# Mutating a minibinder against CutA

A glutamate on a helix of the divalent-cation tolerance protein CutA, from the Parcubacteria group, sits at the center of this site. A 78-residue minibinder surrounds it with charged and hydrophobic side chains.

Target sequence: MMFVYTTCADMDEAKRIAKLLIDHKTAACVQFWEVGSMYTWKGEFKAVREVALLMKTFEPKLPEIEELISANHSYSTPEVAAVDVRRISRPYKEWMQEVIA

Starting binder: NNEDAGEDGELTPAQPARNIRLFRRMMRQVRSAEANGASAAELRAMIAEYQEIGRQYASMRRNARYYIRRARRLLAQQ

Backbone model:
């Protein structure tokens, strides 16, 4: 199973994208929370507030997840990072397989 | 045009199933065109179809615009 991570501009965008991911059965669960982000962009220091999304999914879902995020994201170049989960509790994995496998 | 918003501001069950089907169709068509190539006539037909989807269904407008942009990029490369 995998975690997929992206960030959105605000809570409304995060909820909208999360709903799409759930409806398409590409993620069993999507968690979201406010984060602060700091970075340099075009020579300028930026400090902004964003909303992180963490998707609980399986690898075969990644192509559709990437397409959904890219099509529905306000950022032109959204971060979409997939992370392998080495181990997860068996009852949780079985529940995920039941809802999106 | 808010006909797709539903009574509670959420998509209705019939709208989600239709929207998912249309999204996957556009995704598969554009990914195939990118991987295998498509004629200019095929690309123009895809763009016209996606424009009609965006006109008929407000909830599909973002998705349709996204795949129109990708199909137009392929057309411009010919």
């Amino acid at each position: 199973m995998m975690f997929v991570y992206t960030t959105c501009a605000d809570m409304d965008e995060a909820k909208r994208i999360a709903k799409l991911l759930i409806d398409h059965k590409t993620a069993a669960c999507v968690q979201f929370w406010e984060v602060g982000s700091m970075y340099t962009w075009k020579g300028e220091f930026k400090a902004v507030r964003e909303v992180a999304l963490l998707m609980k999914t399986f690898e075969p879902k990644l192509p559709e997840i990437e397409e959904l995020i890219s099509a529905n994201h306000s950022y032109s170049t959204p971060e979409v990072a997939a992370v392998d989960v080495r181990r997860i509790s068996r009852p949780y994995k079985e529940w995920m397989q039941e809802v999106i496998a | 045009n808010n006909e797709d918003a539903g009574e509670d501001g959420e998509l209705t069950p019939a709208q989600p199933a239709r929207n998912i089907r249309l999204f996957r169709r556009m995704m598969r068509q554009v990914r195939s065109a990118e991987a295998n190539g498509a004629s200019a006539a095929e690309l123009r037909a895809m763009i016209a179809e996606y424009q009609e989807i965006g006109r008929q269904y407000a909830s599909m407008r973002r998705n349709a615009r996204y795949y129109i942009r990708r199909a137009r990029r392929l057309l411009a490369q010919q």

That glutamate is the target's Glu67. It forms salt bridges with the binder's Arg31 and Arg70, hydrogen-bonds to its Tyr67, and lies against its Phe23 and Met27. The binder's first helix also reaches target Asp23, His24, Glu64 and Leu68, while its third meets target Ser70, Ala71 and Asn72.

All structures and binding changes here are computed, not measured in a lab. Each variant mutates the best design so far and is compared with it.

## Arg55Glu and Asn63Ala

What happens when a charge reversal accompanies a trimmed side chain?

Result: Predicted affinity falls sharply. Binder Arg55, on helix 2, has no lasting target contact, while Asn63, on helix 3, hydrogen-bonds to target Asn72. Alanine's side chain cannot make that bond, but this pair alone cannot assign blame.

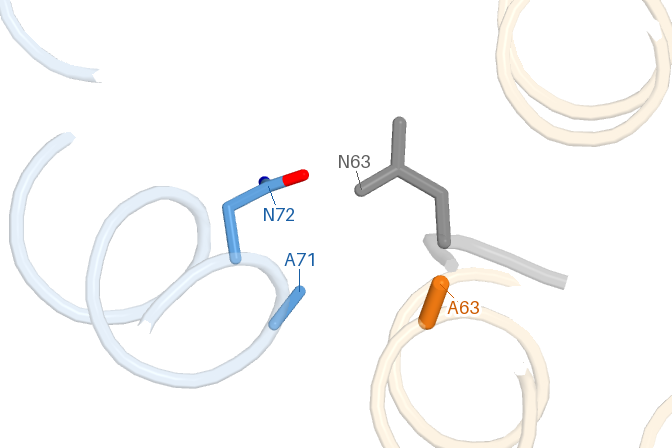
Asn63Ala near target Ala71 and Asn72, with the old side chain gray, the new one orange and target residues blue. The close-ups each come from a single predicted structure, whose polar contacts are dashed; only those that persist from model to model count as bonds in the text.

## Arg62Thr and Tyr67Arg

Does moving a positive charge along helix 3 help?

Result: This is a far poorer predicted binder. Threonine removes a like charge near target Arg16, but the other mutation removes the tyrosine that touches and hydrogen-bonds to target Glu67. The variant cannot be placed reliably, so its new contacts are unknown.

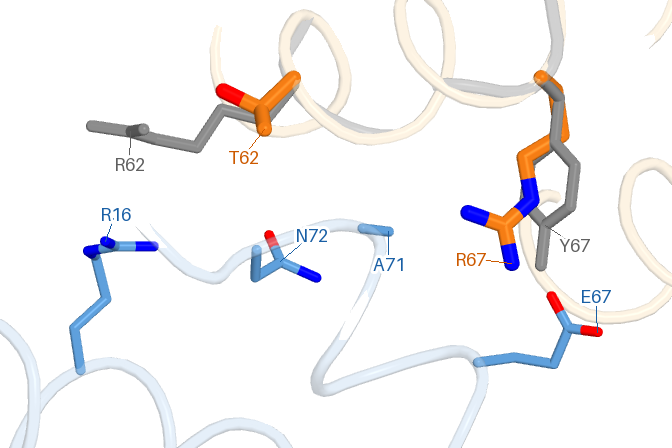
Arg62Thr and Tyr67Arg laid onto the earlier pose, with target Arg16, Glu67, Ala71 and Asn72.

## Asn63Ala

What does this alanine do alone?

Result: It brings a large predicted loss, with no need for Arg55Glu. A methyl group replaces the amide that bonded to target Asn72, suggesting that this polar contact helps position helix 3.

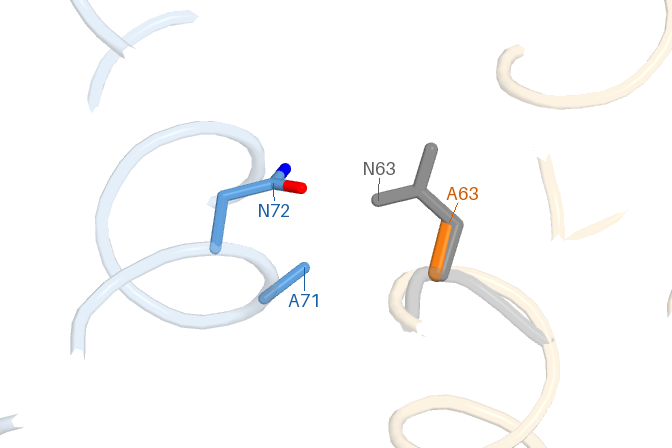
Asn63Ala laid onto the earlier pose, beside target Ala71 and Asn72.

## Phe23Asp and Arg24Lys

Can helix 1 take an acid and a different base?

Result: The pair is predicted to destabilize the complex severely. Binder Phe23 rests against target His24, Glu67 and Leu68, while binder Arg24 forms a salt bridge with target Glu64 and hydrogen-bonds to the target's His24 backbone. Aspartate gives up the ring, and lysine keeps the charge without arginine's branched tip. Either could matter.

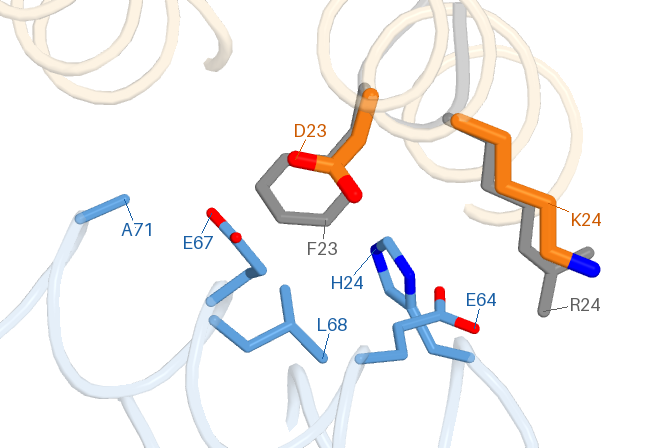
Phe23Asp and Arg24Lys on the earlier pose, among target His24, Glu64, Glu67 and Leu68.

## Gly54Ala

Does helix 2 benefit from a residue that favors helices?

Result: Predicted affinity is essentially unchanged. Neither residue holds a target contact. Elsewhere, binder Arg62 gains a hydrogen bond to the backbone of target Ala71, without evident benefit, and the mutation is not kept.

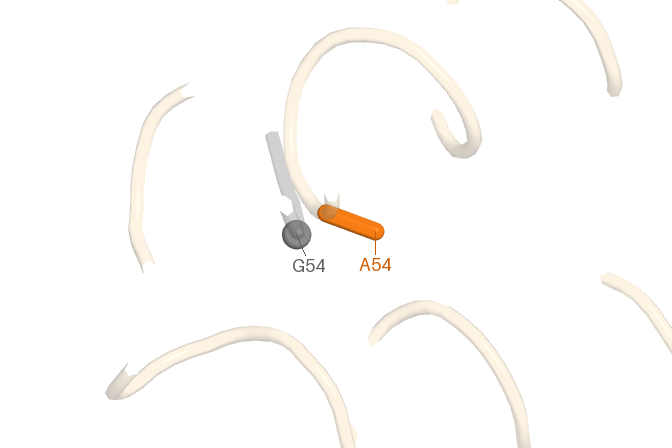
Gly54Ala, with no target residue close enough to draw.

## Phe23Asn

Can a neutral amide stand in for the ring?

Result: Predicted affinity is much lower. Asparagine is smaller and polar, and probably cannot cover target His24, Glu67 and Leu68 as phenylalanine does.

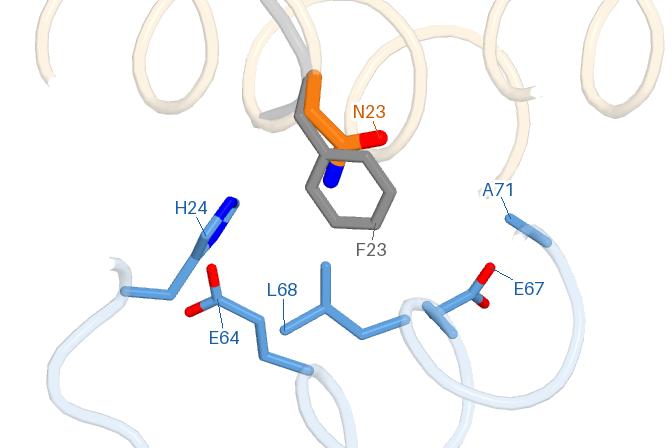
Phe23Asn on the earlier pose, facing target His24, Glu67 and Leu68.

## Asn63Trp

How does a large aromatic side chain fare on helix 3?

Result: The predicted loss is large, and the binder's placement becomes uncertain. A bulky indole may be unable to reproduce asparagine's hydrogen bond to target Asn72.

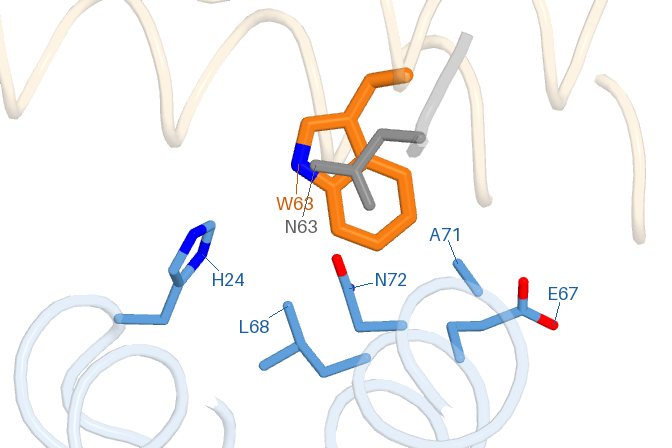
Asn63Trp with target His24, Glu67, Leu68, Ala71 and Asn72.

## Asn63Asp

What about an acid with nearly asparagine's shape?

Result: Predicted affinity drops steeply. Aspartate could in principle accept a hydrogen bond from target Asn72, the original partner, but no dependable bound arrangement emerges. The contacts leave this result unexplained.

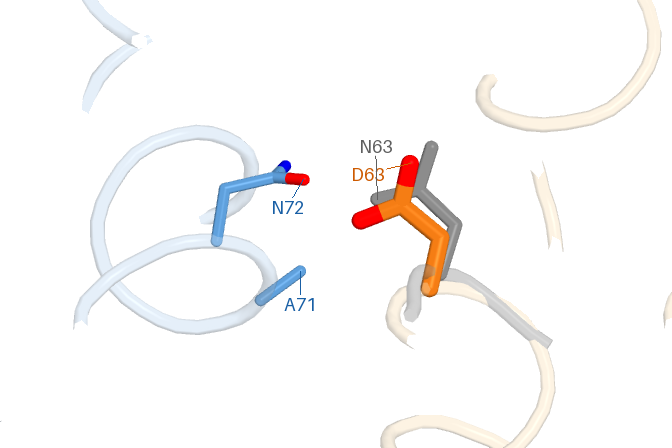
Asn63Asp overlaid on the earlier pose, next to target Ala71 and Asn72.

## Arg24Met

Can a long, uncharged side chain replace this arginine?

Result: Methionine makes a much poorer predicted binder. It can supply neither the salt bridge to target Glu64 nor the hydrogen bond to the target's His24 backbone, which likely accounts for the loss.

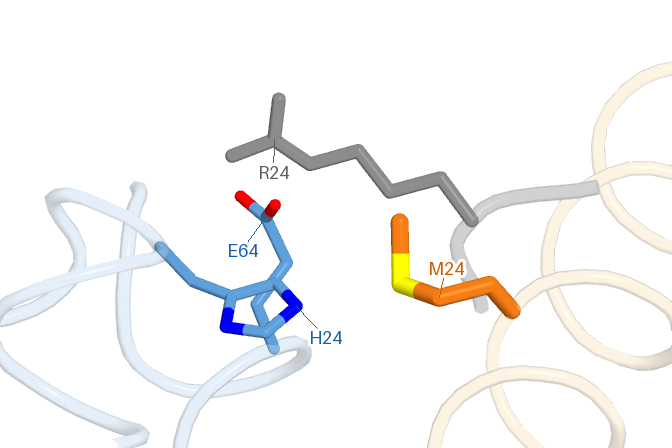
Arg24Met beside target His24 and Glu64.

## Asn63Ala and Arg65Asn

Does a second helix 3 mutation change how the alanine fares?

Result: Predicted affinity is again far lower. Binder Arg65 has no persistent target contact, and Asn63Ala, which removes the bond to target Asn72, already causes a large loss alone.

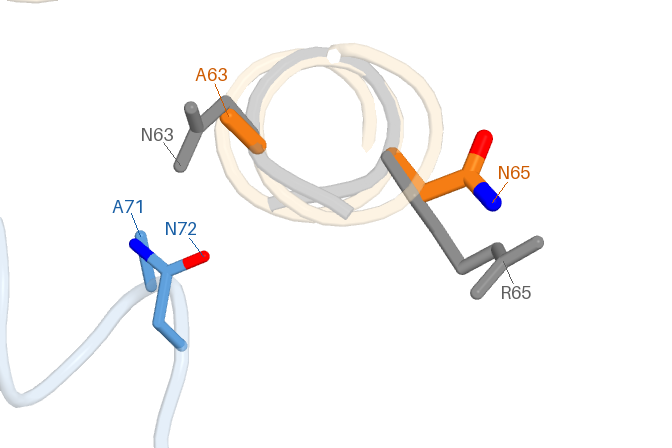
Asn63Ala and Arg65Asn on the earlier pose, with target Ala71 and Asn72.

## Tyr50Phe and Asn63Val

What if both positions become more hydrophobic?

Result: A large predicted loss follows. Binder Tyr50, on helix 2, does not steadily touch the target, and valine has no polar group to offer target Asn72. That makes valine the likelier cause, though it is not tested alone.

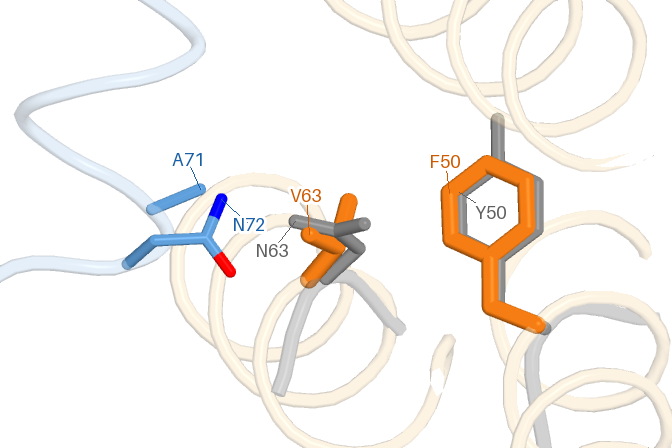
Tyr50Phe and Asn63Val on the earlier pose, with target Ala71 and Asn72.

## Phe23His and Arg62Trp

How do new rings on helices 1 and 3 perform?

Result: They are predicted to destabilize the complex greatly. Histidine offers target His24, Glu67 and Leu68 a smaller, more polar ring, while tryptophan trades the like charge near target Arg16 for bulk. Their effects cannot be separated.

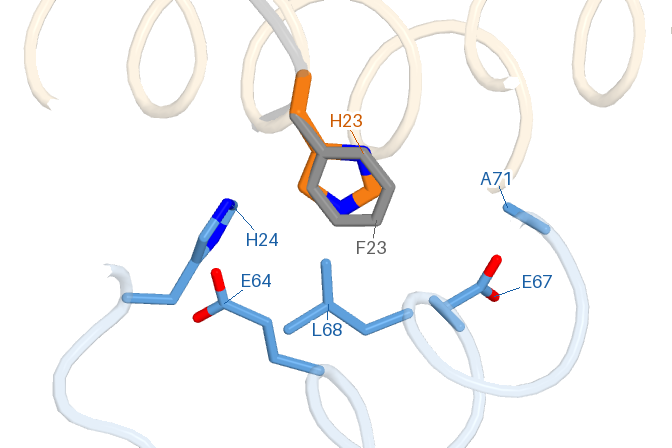
Phe23His overlaid on the earlier pose, near target His24, Glu67 and Leu68.

## Phe23Val

Is a small hydrophobic side chain enough here?

Result: Predicted affinity falls a long way. Valine is nonpolar but short, so spanning target His24, Glu67 and Leu68 seems to require phenylalanine's size or flat shape too.

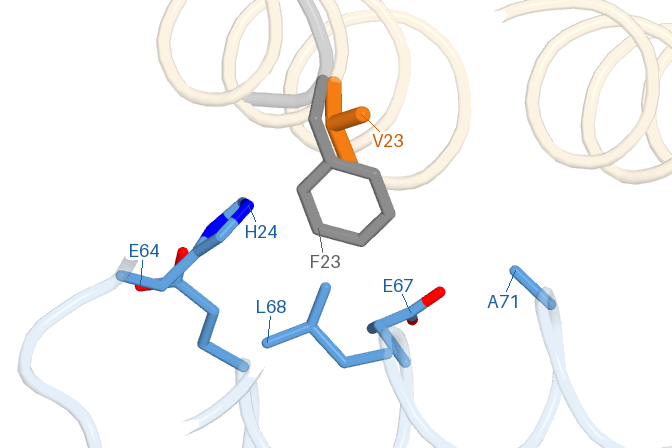
Phe23Val on the earlier pose, facing target His24, Glu67 and Leu68.

## Phe23Thr and Arg31Asn

What do smaller polar residues do on helix 1?

Result: The variant is a far poorer predicted binder. Both the ring lying against target Glu67 and a salt bridge to that glutamate are removed, and either loss could contribute.

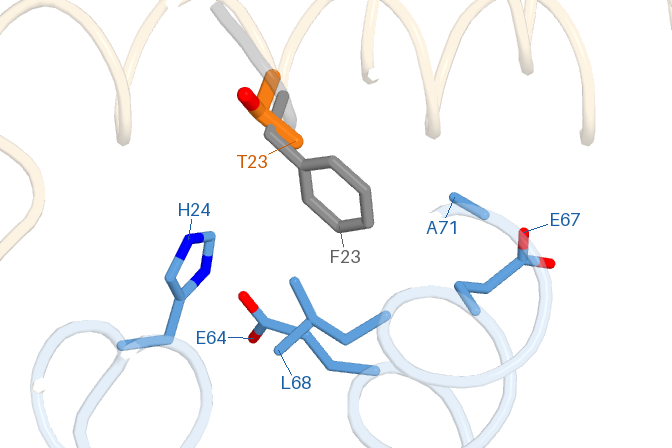
Phe23Thr laid onto the earlier pose, with target His24, Glu67 and Leu68.

## Pro16Thr

What follows from replacing a proline in helix 1?

Result: Predicted affinity rises, making this the best design so far. Proline has no steady partner on the target, whereas threonine settles against target Asp23. The added contact may explain the gain, as might a less constrained backbone. Thr16 is carried forward.

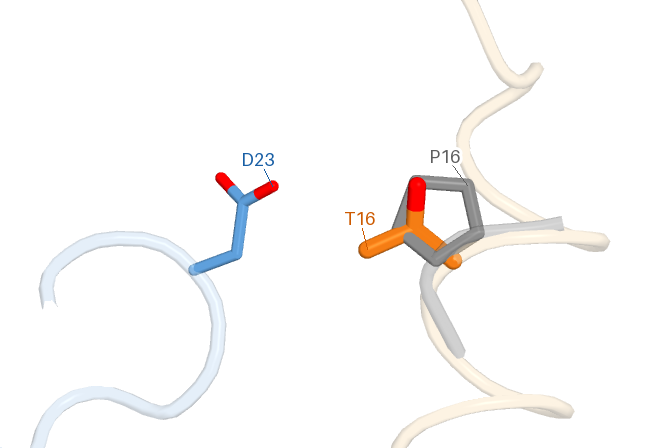
Pro16Thr beside target Asp23.

## Ala5Pro and Asp8Gly

Does altering the binder's N-terminal loop matter?

Result: Predicted affinity stays about level. Proline restricts a backbone and glycine loosens it, but neither position consistently meets the target before or after. Both mutations are dropped.

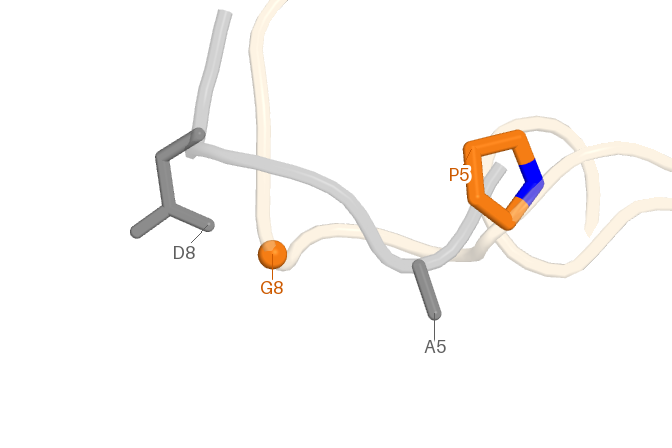
Ala5Pro and Asp8Gly, with the old binder laid onto the new pose and no target residue near enough to draw.

## Glu52Arg and Asn63Glu

How does a charge reversal on helix 2 combine with a long acid on helix 3?

Result: The pair gives a predicted gain, and both mutations join the best design so far. Binder position 52 has no steady target contact either way. The new Glu63 keeps the hydrogen bond to target Asn72 and adds packing against target Ala71 and Asn72, while binder Arg62 now touches target Arg16.

Glutamate's extra methylene may provide reach that aspartate lacks. However, aspartate was tried without Thr16 or Arg52, and no variant isolates Glu63, so the credit stays with the pair.

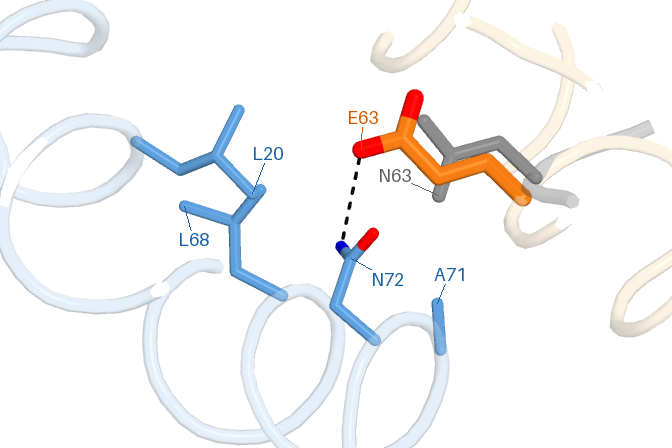
Asn63Glu among target Leu20, Leu68, Ala71 and Asn72.

## Arg24Leu

Can this design take a branched hydrophobic residue in place of arginine?

Result: Predicted affinity is lower, so arginine stays. Leucine still leans on target Glu64 but loses the salt bridge and the hydrogen bond to the target's His24 backbone. Binder Arg31 also stops packing against target Glu67. As with methionine, nonpolar bulk appears insufficient.

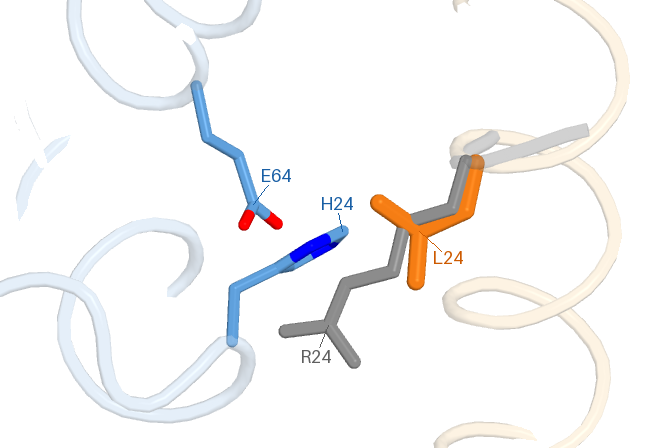
Arg24Leu next to target His24 and Glu64.

## The final design: Pro16Thr, Glu52Arg and Asn63Glu

The overall best design carries these three mutations. It is a far better predicted binder than the start, with a confidently modelled interface.

Final binder: NNEDAGEDGELTPAQTARNIRLFRRMMRQVRSAEANGASAAELRAMIAEYQRIGRQYASMRREARYYIRRARRLLAQQ

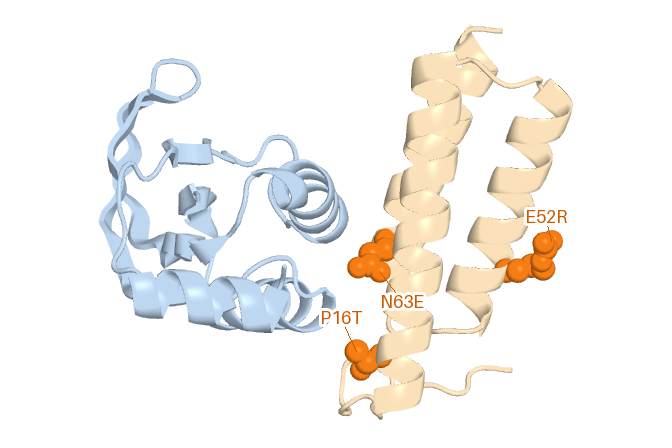
The whole final complex, with the target pale blue, the binder pale orange and the side chains that differ from the start as orange spheres.

## What CutA wants from a binder

On binder helix 1, the predictions favor a large nonpolar ring, Phe23, against target His24, Glu67 and Leu68. Beside it they favor Arg24, whose charged tip engages target Glu64 and the target's His24 backbone. Threonine at binder position 16 extends the interface at target Asp23, which binder Ile20 also touches.

On helix 3, they favor a polar residue at position 63 that can hydrogen-bond to target Asn72: asparagine or, in the best design, glutamate accompanied by Arg52. Binder Met27, Arg31, Tyr67 and Arg70 surround target Glu67, and binder Tyr66 covers target Ser70 and Ala71, though none of these was mutated alone.

The predictions argue against small or polar residues at binder position 23, hydrophobic replacements at 24, and alanine, aspartate, tryptophan or probably valine at 63. The loop mutations and Gly54Ala, which make no steady target contact, offer little either way.